# Mutating an antibody Fv against a bacterial DUF5615 domain-containing protein

The target, a DUF5615 domain-containing protein: MSAARLYVDEDVHSAVAAQLRRRGYDVTSAGESGNLGASDGAQLEFAAFQGRAILTFNVGDFCRLHTEYIRTGREHCGVIVSDQVPIGEVVKRCVRLLSTLTADELRGDTQFLGSWR

The starting Fv, with each chain numbered sequentially: VH: DVQLQESGPSLVKPSQTLSLTCSVTGDSVGKNIWSWIRKFPGNRLEYMGYVLFFGSPNYNPSLKSRISITRDTSKNQYYLDLNSVTTEDTATYYCANGGLPYWGQGTLVTVSA VL: DIVLTQSPATLSVTPGNSVSLSCRASQSVNSNLHWYQQKSHESPRLLIKAASTRVSGIPSRFSGSGSGTDFTLSINSVETEDFGMYFCQQYFTPTLTFGGGTKLEIK

All structures and effects on binding described here were computed, and none has been tested by experiment.

## Step 1: Heavy 53 and light 91

Mutating heavy Phe53 to Asn and light Tyr91 to His gave a variant that underperformed the starting design in silico. Asn53, in CDR-H2, added a side-chain hydrogen bond to target Glu45. His91, in CDR-L3, kept the contacts with target Gln50 and bonded to the backbone of target Phe49. Light Pro94 lost touch with target Asn35, but the contacts did not clearly explain the decline. The starting design remained the incumbent.

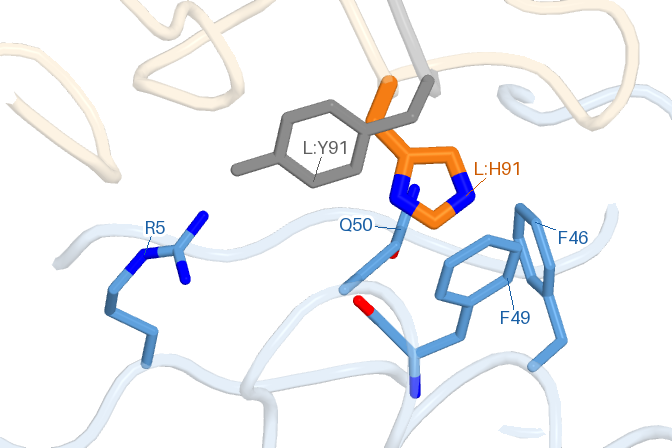
Light Tyr91 to His beside target Phe49 and Gln50, with the old side chain gray, the new one orange and target residues blue. Here and below, any dashes link polar atoms that lie close in one sampled model; the description keeps to bonds found in a majority of the models.

## Step 2: Light 31 and 94

With light Ser31 changed to Gln and light Pro94 to Leu, the design underperformed badly in silico. Ser31, in CDR-L1, had hydrogen-bonded to target Arg5 and Asp26, while Pro94 had rested against target Asn35 and Phe46. The variant could not be placed reliably. A longer side chain at 31 or a less constrained CDR-L3 might have been responsible.

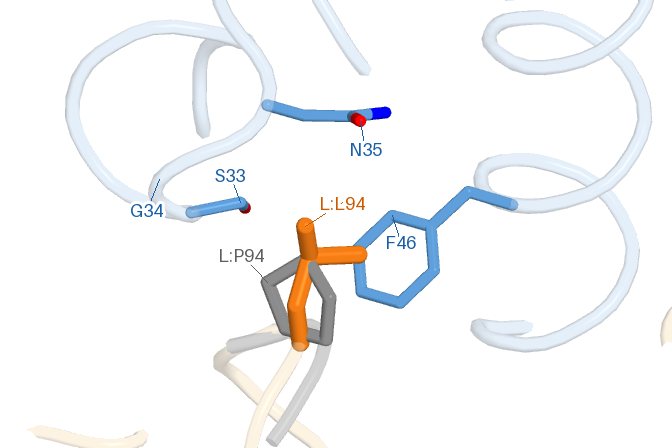
Light Pro94 to Leu near target Asn35 and Phe46.

## Step 3: Light 32 and 96

Light Asn32 to Asp, paired with light Leu96 to Tyr, underperformed by a wide margin in silico. Asn32 had hydrogen-bonded to target Arg5 and Arg52, and Leu96 had lain against target Phe49. Aspartate might seem a natural partner for arginines, but no dependable complex emerged, and its effect could not be separated from that of the bulkier tyrosine.

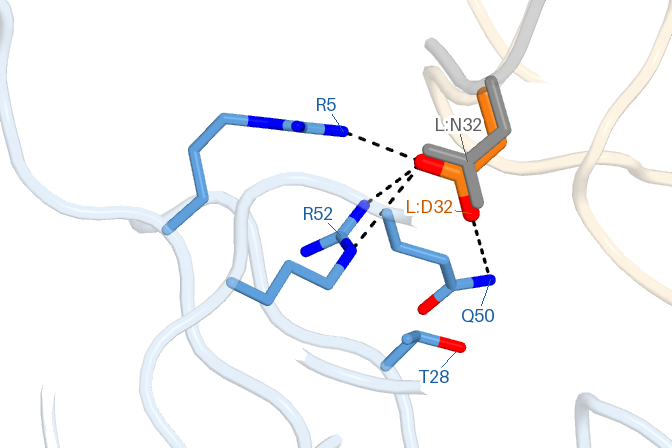
Light Asn32 to Asp near target Arg5 and Arg52.

## Step 4: Heavy 54 and light 31

The mutations heavy Phe54 to Leu and light Ser31 to Arg greatly underperformed the incumbent in silico. The model left the binding geometry uncertain. Phe54 had nestled among the helical target residues Glu45, Glu68 and Tyr69, a surface leucine may cover less well. Arg31 would have brought a long, positive side chain toward target Arg5, where serine had formed a hydrogen bond.

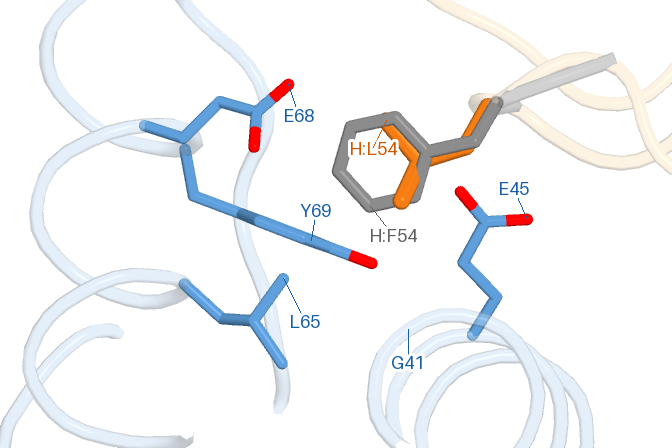
Heavy Phe54 to Leu among target Glu45, Glu68 and Tyr69.

## Step 5: Heavy 52 and 98

Changing heavy Leu52 to Val and heavy Gly98 to Tyr produced marked underperformance in silico. Leu52 had contacted target Glu45, and Gly98, in CDR-H3, had only grazed target Phe49. There may have been no room for tyrosine in place of glycine, although without a trustworthy model of the complex neither mutation could be singled out.

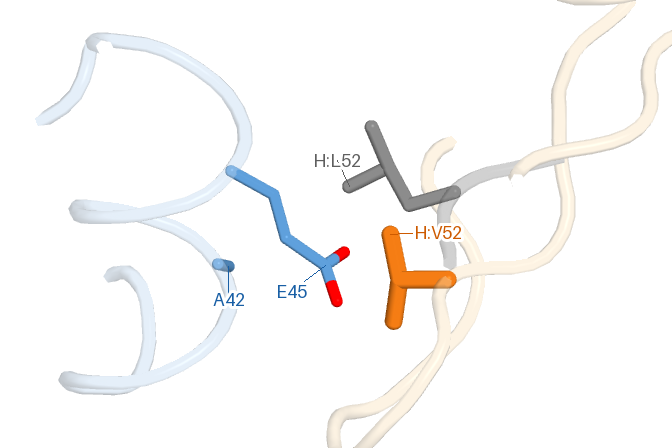
Heavy Leu52 to Val near target Ala42 and Glu45.

## Step 6: Heavy 31 and 50

A variant carrying heavy Lys31 to Pro and heavy Tyr50 to Thr also underperformed severely in silico, with no convincing placement on the target. Lys31, in CDR-H1, had merely brushed target Thr72 and Arg74, as Tyr50 had target Phe46. Such faint contacts explained little, so the mutations may instead have disturbed the antibody's own loops.

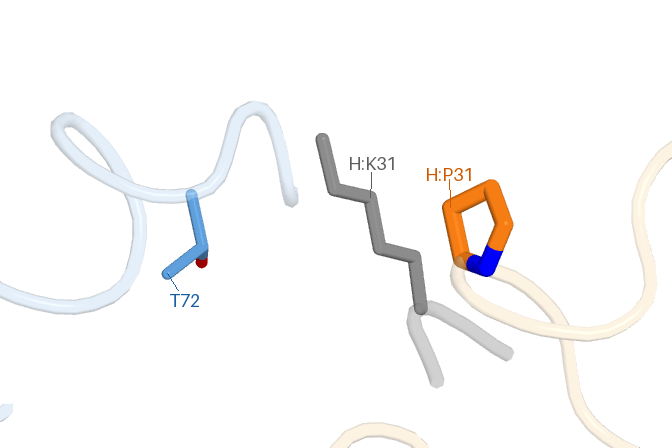
Heavy Lys31 to Pro near target Thr72.

## Step 7: Heavy 31 and 33

Heavy Lys31 to Leu together with heavy Ile33 to Leu outperformed the incumbent in silico. Position 31 gained a hydrogen bond from its backbone to target Arg74, and Leu33 preserved the contact with target Phe49. Heavy Phe53 traded side-chain contact with target Glu45 for Thr72. Removing a positive charge near Arg74 may have helped, though the mutations were not tested separately. Both were carried forward.

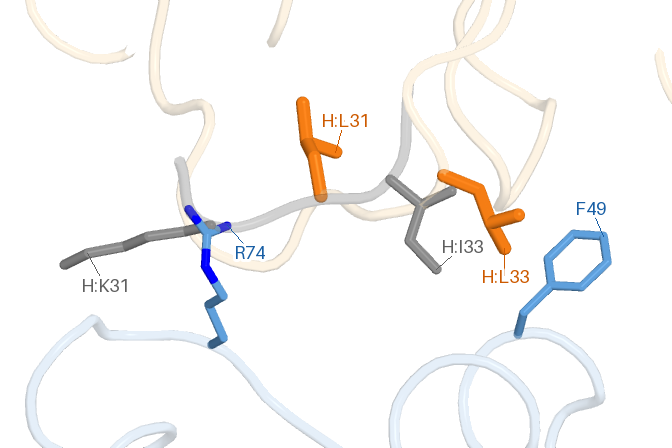
Heavy Lys31 to Leu and Ile33 to Leu by target Arg74 and Phe49, with the old binder superposed on the new pose.

## Step 8: Light 91

The single mutation light Tyr91 to Asn outperformed the incumbent in silico and was retained. Asn91 gave up the tyrosine's close fit against target Gln50 but kept the backbone bond to it, stayed against target Phe49 and hydrogen-bonded to that residue's backbone. Heavy Leu31 also settled against target Thr72 and Arg74, and heavy Phe54 reached target Leu65. Histidine had made a similar bond to Phe49 in step 1, so the amide's compactness may have mattered too.

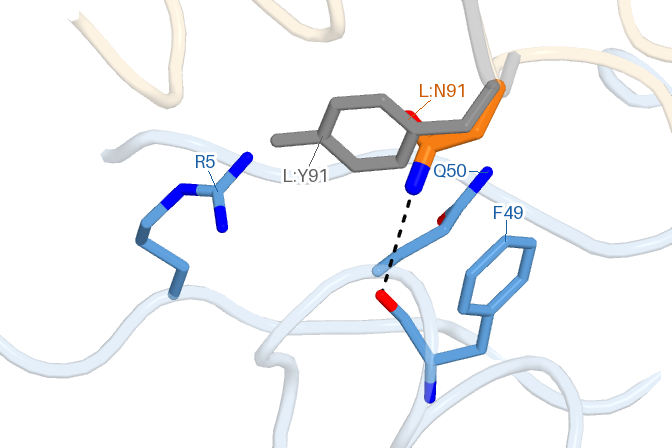
Light Tyr91 to Asn beside target Phe49 and Gln50.

## Step 9: Heavy 50 and 52

When heavy Tyr50 and heavy Leu52 were both mutated to Lys, the variant substantially underperformed in silico. Leu52 had sat against target Ala42 and Glu45, with Tyr50 skimming target Phe46. Despite the nearby glutamate, no credible complex was found. Two positive charges may have been hard to accommodate beside this partly nonpolar helix.

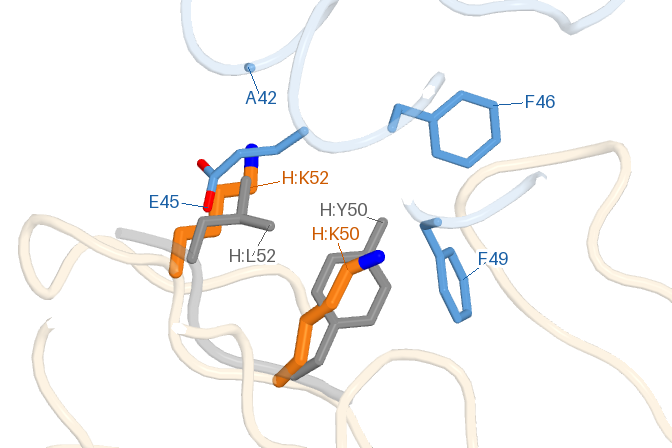
Heavy Tyr50 to Lys and Leu52 to Lys, superposed on the earlier pose near target Ala42, Glu45 and Phe46.

## Step 10: Heavy 53 and light 92

Combining heavy Phe53 to Tyr with light Phe92 to His yielded a design that outperformed the incumbent in silico. Tyr53 kept its ring against target Arg74 and added a hydrogen bond to target Glu68. His92 surrendered side-chain contact with target Thr28 and Ser33 but bonded to the backbone of target Glu32, while light Asn30 and Asn32 gained bonds to Thr28. Both rings now carried polar groups, which plausibly suited their polar surroundings. The pair was carried forward.

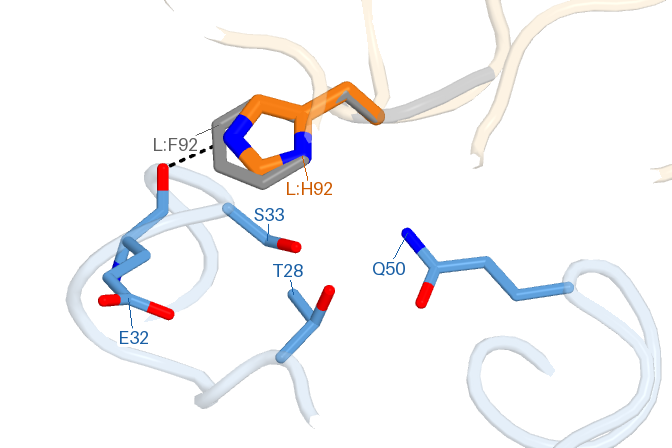
Light Phe92 to His among target Thr28, Glu32, Ser33 and Gln50.

## Step 11: Heavy 53 and light 91

Heavy Tyr53 to Gln and light Asn91 to Asp together underperformed sharply in silico. Gln53 exchanged the hydrogen bond to target Glu68 for one to target Arg74. Asp91 stayed against target Phe49 but lost the bond to its backbone, as expected if asparagine had been donating to a carbonyl, which a charged carboxylate cannot do. Either loss could have contributed.

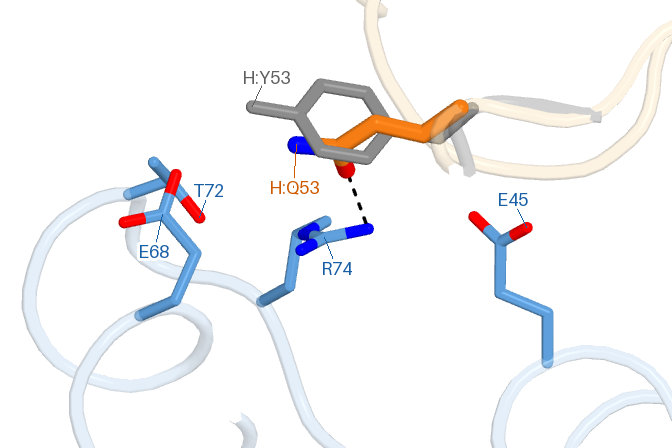
Heavy Tyr53 to Gln near target Glu45, Glu68 and Arg74.

## Step 12: Heavy 53 and light 32

Mutating both heavy Tyr53 and light Asn32 to Val left the design heavily underperforming in silico, its position on the target unresolved. Tyr53 had bonded to target Glu68, and Asn32 to target Arg5, Thr28 and Arg52. A valine side chain cannot hydrogen-bond, so the variant probably left polar partners unsatisfied at both sites.

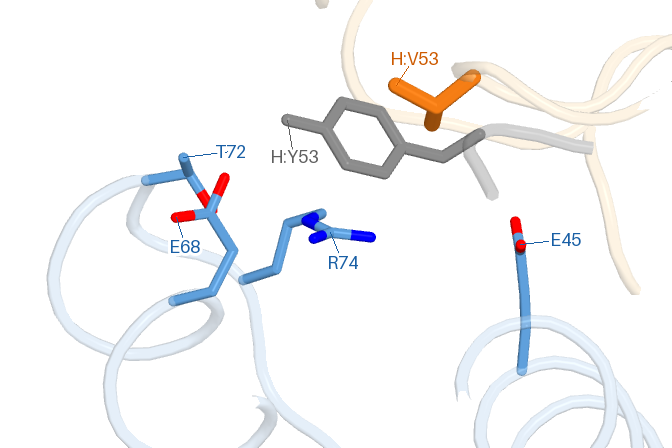
Heavy Tyr53 to Val, superposed on the earlier pose near target Glu68 and Arg74.

## Step 13: Heavy 52 and 54

The pairing of heavy Leu52 to Ser with heavy Phe54 to Leu underperformed the incumbent in silico. Ser52 only grazed target Glu45. Whereas Phe54 had fitted among target Gly41, Leu65, Glu68 and Tyr69 and bonded through its backbone to Glu45, Leu54 made just glancing contact with Glu45 and Arg74. Heavy Tyr53 also lost its bond to Glu68. As in step 4, the result suggested that this site preferred the aromatic ring.

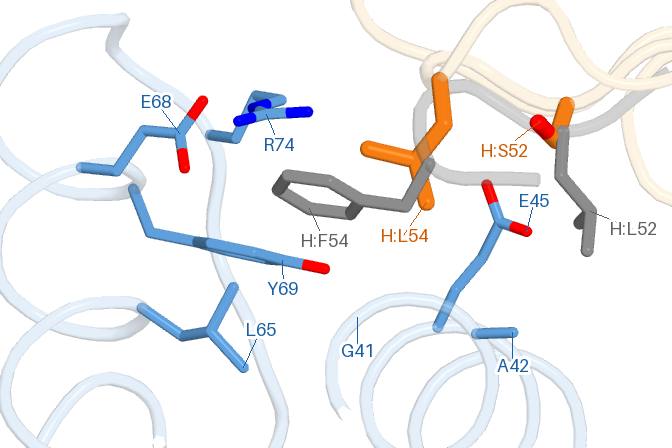
Heavy Leu52 to Ser and Phe54 to Leu near target Glu45, Leu65, Glu68 and Tyr69.

## Step 14: Heavy 50 and light 93

With heavy Tyr50 mutated to Asp and light Thr93 to Leu, the variant underperformed by a large margin in silico and could not be docked with confidence. Thr93 had lain against target Ser33, while Tyr50 had hardly reached target Phe46. Every replacement of Tyr50 had fared poorly, hinting at a structural role, but each had come with another mutation.

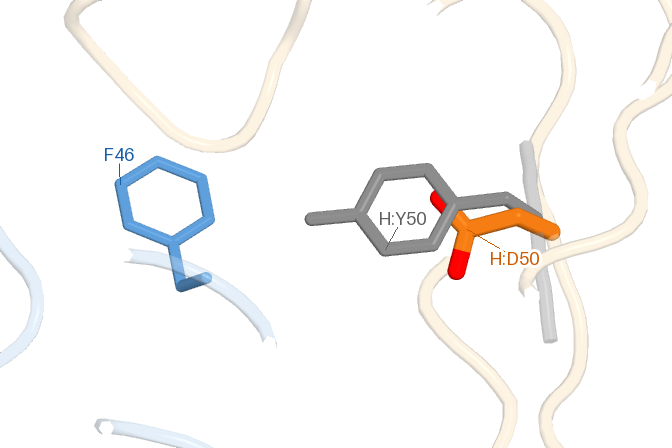
Heavy Tyr50 to Asp, superposed on the earlier pose near target Phe46.

## Step 15: Heavy 52 and light 91

Heavy Leu52 to Lys, this time with light Asn91 to Thr, strongly underperformed in silico. No reliable arrangement was predicted. Threonine may have been too short to reproduce the bond from Asn91 to the backbone of target Phe49. Lysine, replacing the leucine against target Glu45, had already appeared in the setback of step 9 and was equally suspect.

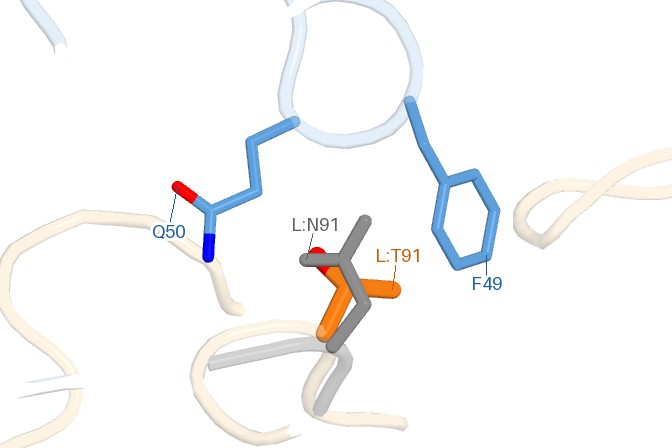
Light Asn91 to Thr, superposed on the earlier pose near target Phe49 and Gln50.

## Step 16: Heavy 52 and 98

Mutating heavy Leu52 and heavy Gly98 to Pro outperformed the incumbent in silico, and both mutations were kept. Pro52 touched target Glu45 more lightly than leucine had, and Pro98, like glycine, only skimmed target Phe49. Heavy Phe54 gained contact with target Ala42 and Glu45, while light Pro94 lost target Asn35. The prolines' own contacts did not explain the gain, but one or both may have held a loop in a favorable shape.

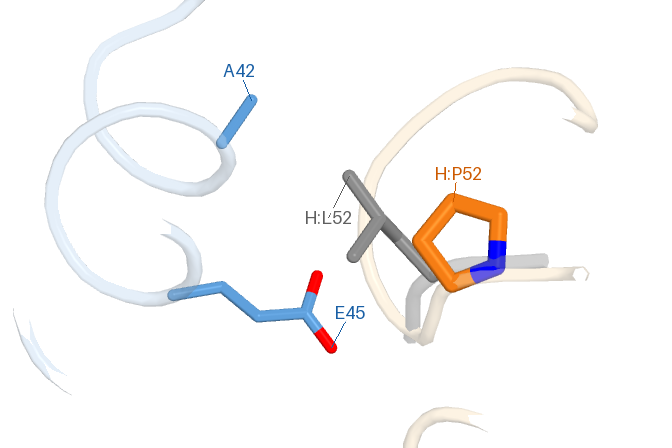
Heavy Leu52 to Pro near target Ala42 and Glu45.

## The resulting design

The variant from step 16 was the best overall. It far outperformed the starting design in silico, and its interface was predicted with confidence. It carried heavy Leu31, Leu33, Pro52, Tyr53 and Pro98, with light Asn91 and His92.

Its sequence: VH: DVQLQESGPSLVKPSQTLSLTCSVTGDSVGLNLWSWIRKFPGNRLEYMGYVPYFGSPNYNPSLKSRISITRDTSKNQYYLDLNSVTTEDTATYYCANPGLPYWGQGTLVTVSA VL: DIVLTQSPATLSVTPGNSVSLSCRASQSVNSNLHWYQQKSHESPRLLIKAASTRVSGIPSRFSGSGSGTDFTLSINSVETEDFGMYFCQQNHTPTLTFGGGTKLEIK

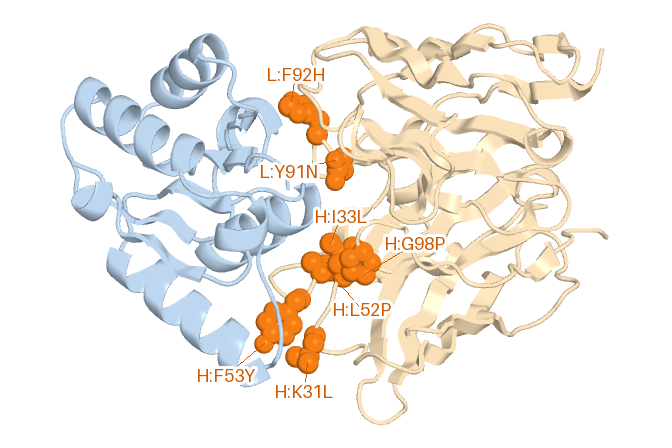
The final complex, with the target pale blue, the binder pale orange and the side chains that differ from the start as orange spheres.

## What the target wants from a binder

On the heavy chain, the predictions favored aromatic rings in CDR-H2: Phe54 among target Gly41, Ala42, Glu45, Leu65 and Tyr69, and Tyr53 against target Arg74 with a hydrogen bond to Glu68. Both also bonded to Glu45 through their backbones. Heavy Leu31 covered target Thr72 and Arg74, while heavy Leu33 and light Leu96 gave target Phe49 nonpolar partners. Prolines at heavy 52 and 98 were favored as a pair.

On the light chain, the predictions favored compact, neutral, polar side chains. Asn30, Ser31 and Asn32 formed a hydrogen-bond network with target Arg5, Asp26, Thr28 and Arg52. Asn91, the only mutation tested alone, bonded to the backbone of target Phe49, and His92 to that of Glu32, with their own backbones engaging target Gln50.

The models disfavored variants that removed the rings at heavy 50, 53 or 54, put lysine at heavy 52 or tyrosine at heavy 98, lengthened light 31, or replaced the asparagines at light 32 and 91. Because these mutations came in pairs, each is a caution rather than an isolated effect.